The target is a helix-turn-helix transcriptional regulator from Actinocorallia.

Target sequence: MADSLRPSDVAALRFRELRKRRDLTVQQVVDALRDLGMTELTTSVITNLELGRRDGSGRRRMTLEELIALAYVLDVPPLELLAPLGQDVTVTILPGLEVGPYELRNWLTGNSRLGNRPTPDDPEGMRFWNITSEPIRLYDQFAQASKTLHQADLEGRTAEKIGDPQRIQTTRTTYADALQAWAEALNRMHAAGMEPPAYVPKWAADAIEFGFLNDQS

Starting minibinder sequence: GRLTPEDEAWVRRLLARYGLEEEAERLIAAFNNGDYEEFDDVLDEVLDRIPDKEDAVALIEVFAAYVN

The two are predicted to dock like this:
Amino acid sequence: MADSLRPSDVAALRFRELRKRRDLTVQQVVDALRDLGMTELTTSVITNLELGRRDGSGRRRMTLEELIALAYVLDVPPLELLAPLGQDVTVTILPGLEVGPYELRNWLTGNSRLGNRPTPDDPEGMRFWNITSEPIRLYDQFAQASKTLHQADLEGRTAEKIGDPQRIQTTRTTYADALQAWAEALNRMHAAGMEPPAYVPKWAADAIEFGFLNDQS
Amino acid sequence: GRLTPEDEAWVRRLLARYGLEEEAERLIAAFNNGDYEEFDDVLDEVLDRIPDKEDAVALIEVFAAYVN
């Protein structure tokens, strides 16, 4: 029997499940929320959120700020609360629009547009999606390139410590290839007007020396 | 990228042999937080103070195993 829940219902149910998996009481969550300055979230309020019950003032729905704070307290990605990952349920994100967890995850992360749209696509909508999702793709590209470069850097350090000439030569080639891909990712962020995340200054200096970046700090 | 508790303990024990207990905490924290710049700075500092090649290689390789 398929369950179709609103996003706030999904978040409340998943919060309860994850809280229990962390072996945390509602009081422990309330204490952590109080430390974050969210003093209005009492045990009664959290319990009503988890059960979807009214507390005398109407149905209590999780706010965005509460979602963020609860994800922080549990030390889970907010996406774990927003999408029923690994479950055979759908989320009713808009009237008449029900989405499964895999598609919802892809939409929320900018990986793909929703496929079951109530109205046909138009060219401006498609273009705007591509524009607004680009920073996510560029961050992902930069993150991956940074990981690959970091690995190559560490392998080069190992080779130098060992002193094996063949290994040194191999790791230098790997480093140069990783550096080139990293510099390209950095260039794409700059061309998009983005402020790149912090990085190792030596990587940029090396990339300039190798001709993969212009000398423009 | 987060070290297991076992690997964190191993890093702490290795660096303690060289009197680098504070540097071990900085290195582990920088790695677990994805702070490439701090990690690089601390690793350089630590490697300058570990004369044993095998220990230096082992330290680098513990972190290299987690980068991807």

All structures and binding effects here are computed rather than measured, and may be mistaken.

The first variant puts aspartate in place of the binder's Gly34, a loop residue with no steady target contact, and serine in place of Ala56, which rests against target Lys161 from helix 4. This variant is predicted to gain affinity. Ser56 still meets Lys161 and Asp34 finds no lasting partner, so the contacts do not explain the gain. Both swaps enter the baseline, the best design so far.

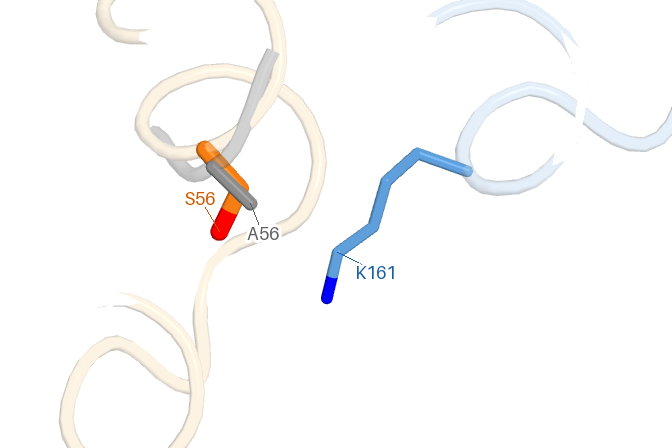
Serine in place of Ala56 beside target Lys161, with the old side chain gray, the new one orange and the target blue. Each close-up shows one of several predicted models, with close polar atoms joined by dashes; the discussion ignores those that don't recur across predictions.

On helix 3, alanine goes in place of Asp40 and isoleucine in place of Leu43. Asp40 forms a salt bridge with target Arg157, touches Val200 and lies near the like-charged Asp153; Leu43 leans on the same arginine. Predicted affinity is similar, and the baseline stands. Ala40 keeps only Val200, and Ile43 just grazes Arg157. Relief from charge repulsion may offset the lost contacts.

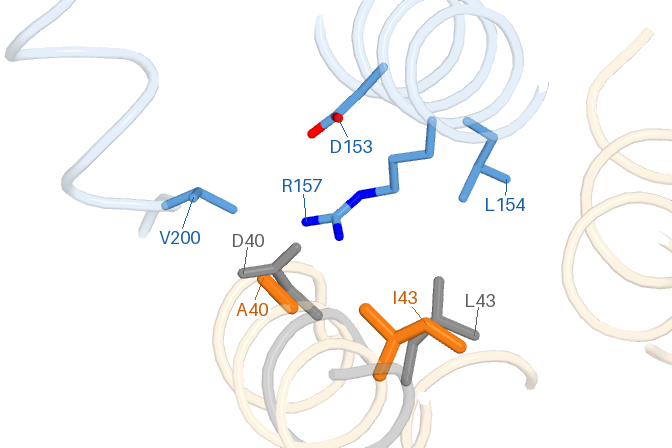
Alanine in place of Asp40 and isoleucine in place of Leu43, with target Asp153, Leu154, Arg157 and Val200.

On helix 4, glutamine goes in place of both Ile60, which lies against target Leu154 and Arg157, and Glu61, which touches target Thr158 and pairs with Arg167. Swapped into the baseline, these severely impair predicted binding and are dropped. No reliable bound arrangement emerges. Losing a hydrophobic contact and a salt bridge together is a plausible cause.

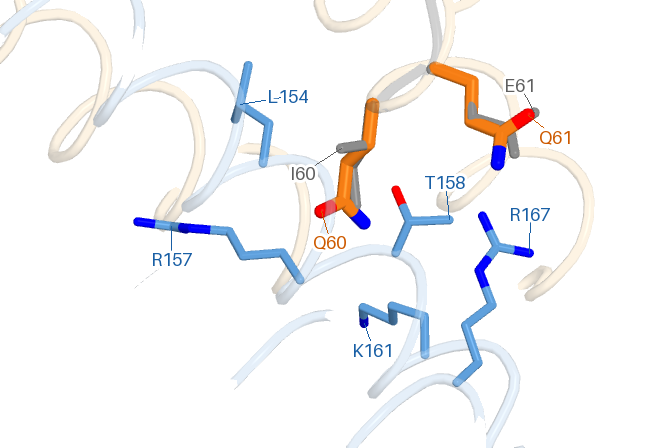
Glutamines in place of Ile60 and Glu61, laid onto the earlier design's pose, with target Leu154, Arg157, Thr158 and Arg167.

Consider tryptophan in place of Leu47, which grazes target Arg157 and Lys161 from helix 3, with histidine in place of Val57, which meets target Lys161 and Ile162 from helix 4. The pair badly hurts predicted binding and is discarded. The binder can no longer be placed with confidence, perhaps because one or both rings are too bulky near Lys161.

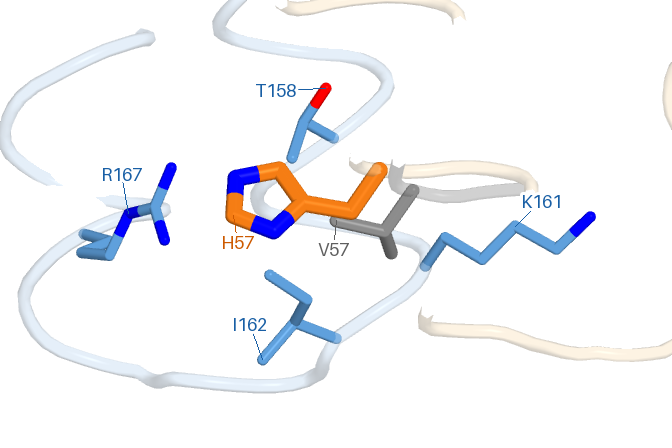
Histidine in place of Val57, with target Thr158, Lys161, Ile162 and Arg167.

The next variant has serine in place of Tyr36 and alanine in place of Leu43, both on helix 3. The tyrosine sits against target Ser146, His150 and Trp203, and the leucine against Arg157. The computed verdict is a greatly impaired binder, which is not kept. Its position on the target is uncertain; the small side chains probably cannot replace the surface that the larger ones bury.

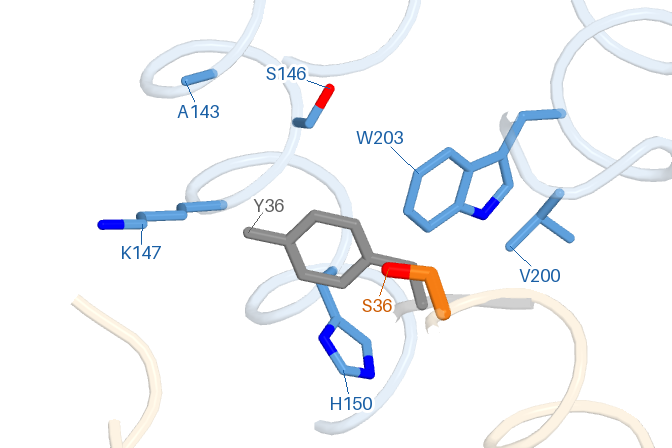
Serine in place of Tyr36, with target residues including Ser146, His150 and Trp203.

Asparagine in place of Asp40 removes the charge beside target Asp153, Arg157 and Val200, while alanine in place of Ser56 restores the original residue against target Lys161. The predicted effect is neutral, so the baseline stays. Asn40 hydrogen-bonds to Arg157 and keeps Val200, and Ala56 keeps Lys161. Neither the charge at position 40 nor the hydroxyl at 56 appears essential.

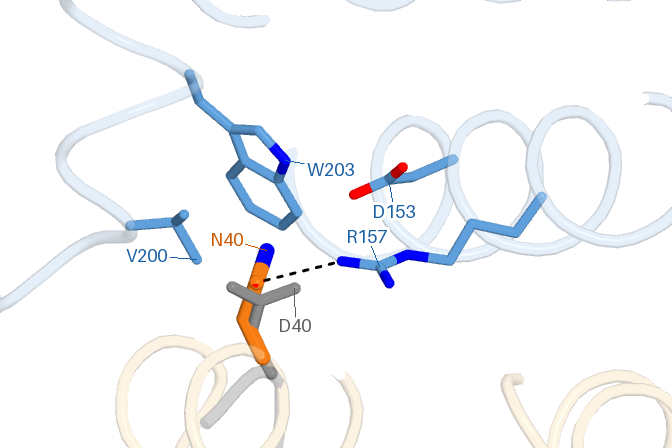
Asparagine in place of Asp40, with target Asp153, Arg157, Val200 and Trp203.

Another variant puts asparagine in place of Phe31, which touches target His150 from helix 2, and phenylalanine in place of Leu47, which skims target Arg157 and Lys161. It is expected to keep the baseline's affinity and is not adopted. Asn31 loses its hold, but Phe47 settles against Lys161 and binder Glu37 reaches target Tyr199, possibly in compensation.

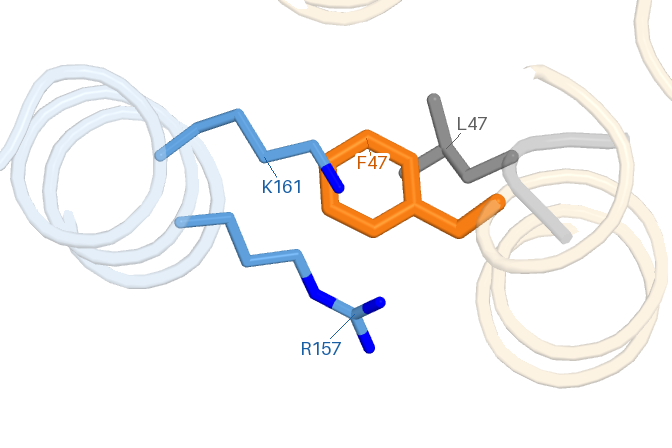
Phenylalanine in place of Leu47, with target Arg157 and Lys161.

Phenylalanine in place of Leu47, at the edge of target Arg157 and Lys161, now comes with tryptophan in place of the terminal Asn68, which brushes target Lys147. Predicted affinity is far lower, and the baseline remains. Trp68 lies on target Gln151, while Phe47 makes only glancing contact. Since Phe47 is tolerated in the preceding variant, suspicion falls on the tryptophan, though the contacts show no clear cause.

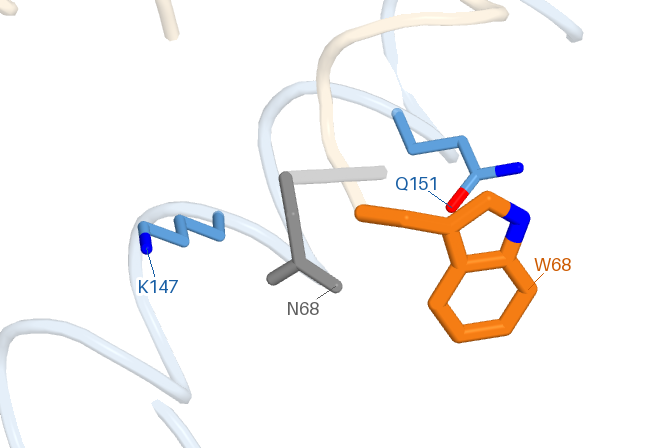
Tryptophan in place of Asn68, with target Lys147 and Gln151.

On helix 4, arginine goes in place of Glu61, the partner of target Thr158 and Arg167, and tyrosine in place of Phe63, which scarcely reaches target Leu154. In the baseline, these swaps sharply weaken modelled binding and are set aside. No dependable complex results. Repulsion between Arg61 and target Arg167 is a reasonable guess, although the tyrosine may contribute.

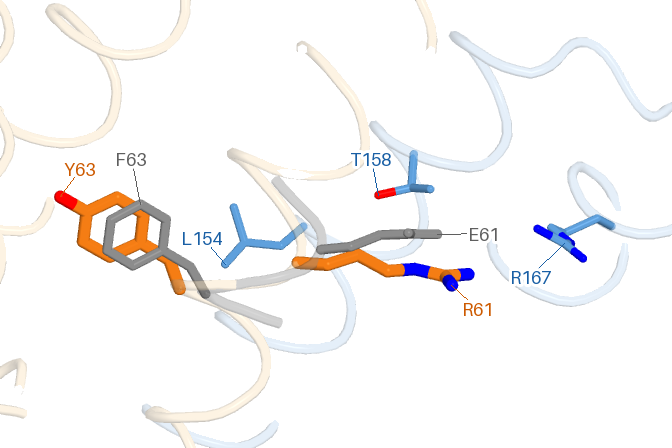
Arginine in place of Glu61 and tyrosine in place of Phe63, with target Leu154, Thr158 and Arg167.

Now take lysine in place of Glu37, which touches target Pro201 from helix 3, and leucine in place of Ile60, which contacts target Leu154 and Arg157. The pair helps predicted binding and joins the baseline. Lys37 adds target Tyr199, and Leu60 lies against target Arg157 and Thr158. Binder Lys53 gains a hydrogen bond to the backbone of target Ile162, and binder Asn68 meets target Gln151, although binder Ala64 eases off Leu154. The binder may seat better overall, but neither swap can be credited alone.

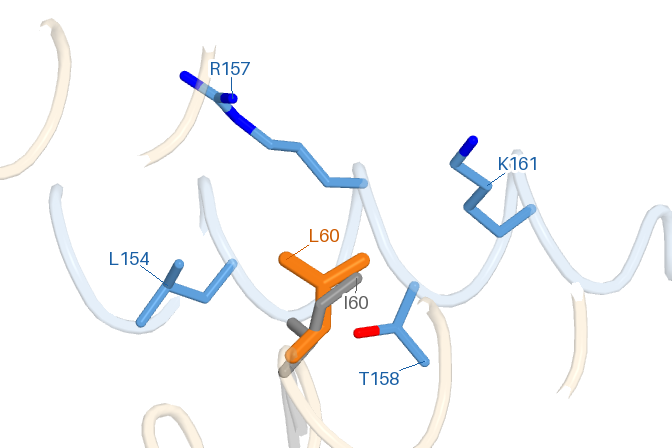
Leucine in place of Ile60, with target Leu154, Arg157, Thr158 and Lys161.

Helix 4 next receives aspartate in place of Lys53, which touches and hydrogen-bonds to target Ile162, and asparagine in place of Ala64, which skims target Gln151, Leu154 and Glu155. The computed verdict is an impaired binder, and neither swap is kept. Asn64 contacts Leu154 and Glu155 and hydrogen-bonds to target Thr158, and binder Asp52 pairs with target Lys161. However, Asp53 has no steady partner, and binder Ser56, Val67 and Asn68 each lose a contact. These losses seem to outweigh the additions.

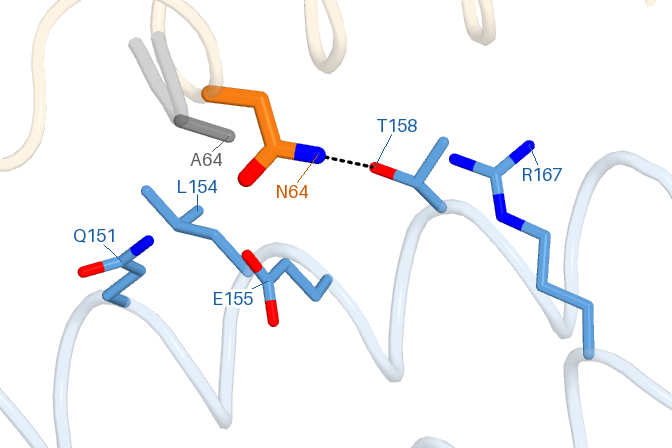
Asparagine in place of Ala64, with target Gln151, Leu154, Glu155 and Thr158.

Histidine in place of Val62 and asparagine in place of Tyr66 alter helix 4 residues that have no steady target contact. The predicted result is a gain, and both enter the baseline. Neither new residue engages the target, though binder Ala64 regains target Leu154 and binder Asn68 no longer packs against target Gln151. The effect may be indirect; the contacts do not account for it.

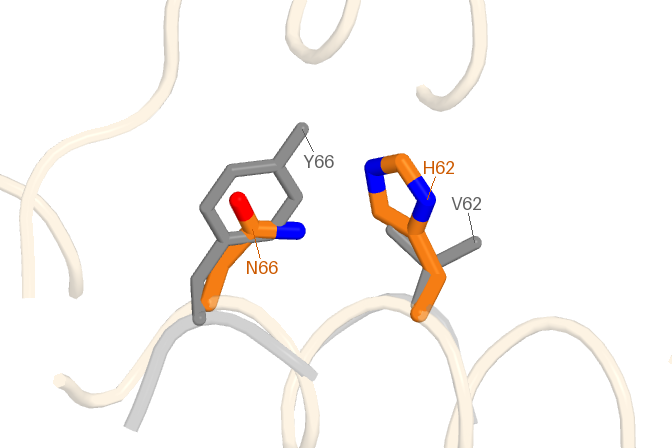
Histidine in place of Val62 and asparagine in place of Tyr66, with no target residue close enough to draw.

The next variant carries tryptophan in place of Lys53, which touches target Lys161 and Ile162 and bonds to the latter's backbone, and asparagine in place of Leu60, which rests on target Arg157 and Thr158. It is predicted to lose much affinity and is dropped. Trp53 keeps both neighbors and bonds to the Lys161 backbone instead, binder Ser56 loses Lys161, and Asn60 hardly reaches the target. Lost hydrophobic packing at position 60 is a likely contributor.

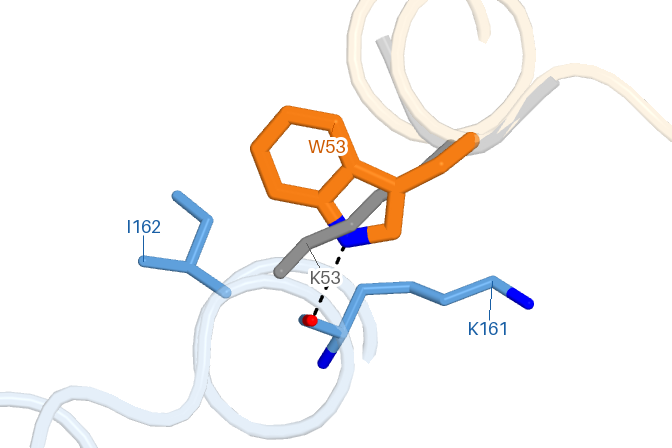
Tryptophan in place of Lys53, with target Lys161 and Ile162.

Leucine in place of Phe39, which meets target His150 from helix 3, is paired with lysine in place of Leu60, the neighbor of target Arg157 and Thr158. Modelled affinity is far lower, and the baseline holds. Leu39 keeps His150, but Lys60 only brushes the target. Amid other shifts, binder Phe31 loses His150, binder Tyr36 loses target Trp203, and binder Lys53 loses its hydrogen bond. A positive charge probably sits poorly beside target Arg157 and Lys161.

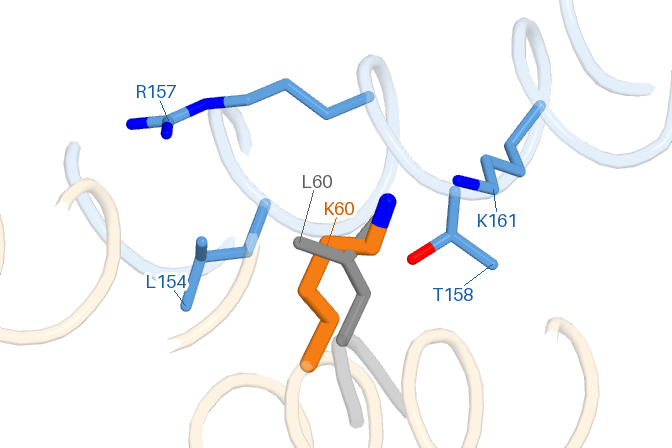
Lysine in place of Leu60, with target Leu154, Arg157, Thr158 and Lys161.

Methionine goes in place of Phe39, against target His150, and glutamine in place of Val67, which touches target Lys147 and Gln151 from helix 4. Swapped into the baseline, they impair predicted binding and are not retained. Met39 keeps His150, while Gln67 keeps Gln151 and trades Lys147 for a hydrogen bond to His150. Binder Tyr36 picks up Lys147, but binder Phe31 loses His150 and binder Lys53 loses target Lys161. The new polar bond may not repay the disturbed packing.

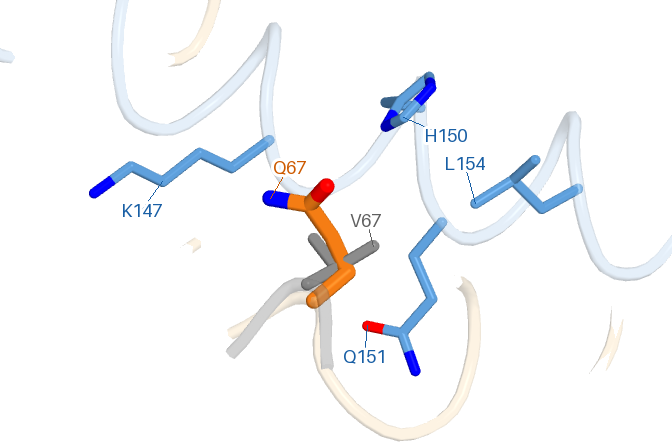
Glutamine in place of Val67, with target Lys147, His150, Gln151 and Leu154.

The best design overall carries Asp34, Lys37, Ser56, Leu60, His62 and Asn66. It is predicted to bind far better than the starting design, with a confidently modelled interface.

Final sequence: GRLTPEDEAWVRRLLARYGLEEEAERLIAAFNNDDYKEFDDVLDEVLDRIPDKEDSVALLEHFAANVN

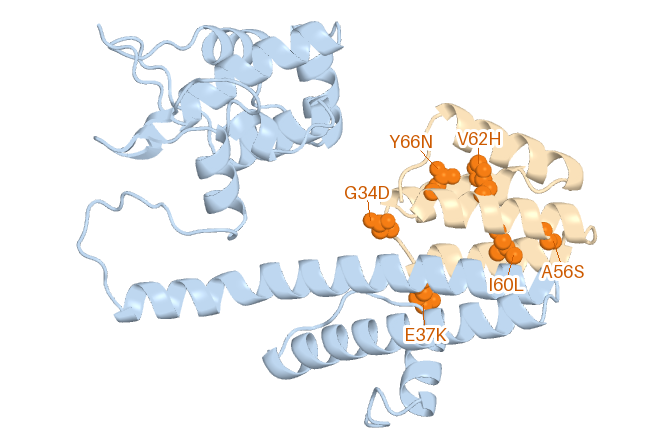
The whole final complex, with the target pale blue, the binder pale orange and the side chains that differ from the start as orange spheres.

Against this target, the predictions favor an interface carried by binder helices 3 and 4. On helix 3, they favor aromatic Tyr36 and Phe39 around target His150, with Leu43 and acidic Asp44 retained against target Arg157. Position 40 tolerates small neutral residues. On helix 4, they favor an aliphatic residue at 60, best seen as leucine alongside Lys37, together with lysine at 53 for the target Ile162 backbone, glutamate at 61, and compact nonpolar residues at 57, 64 and 67. Positions without direct contact, such as the pair 62 and 66, can also matter.

The predictions most consistently disfavor polar or positive residues at 60 and loss of the acid at 61. They also argue against shrinking 36 and 43 together, or adding bulky rings at 53, 57 or 68. Because every swap comes with a partner, each single-position preference remains an inference.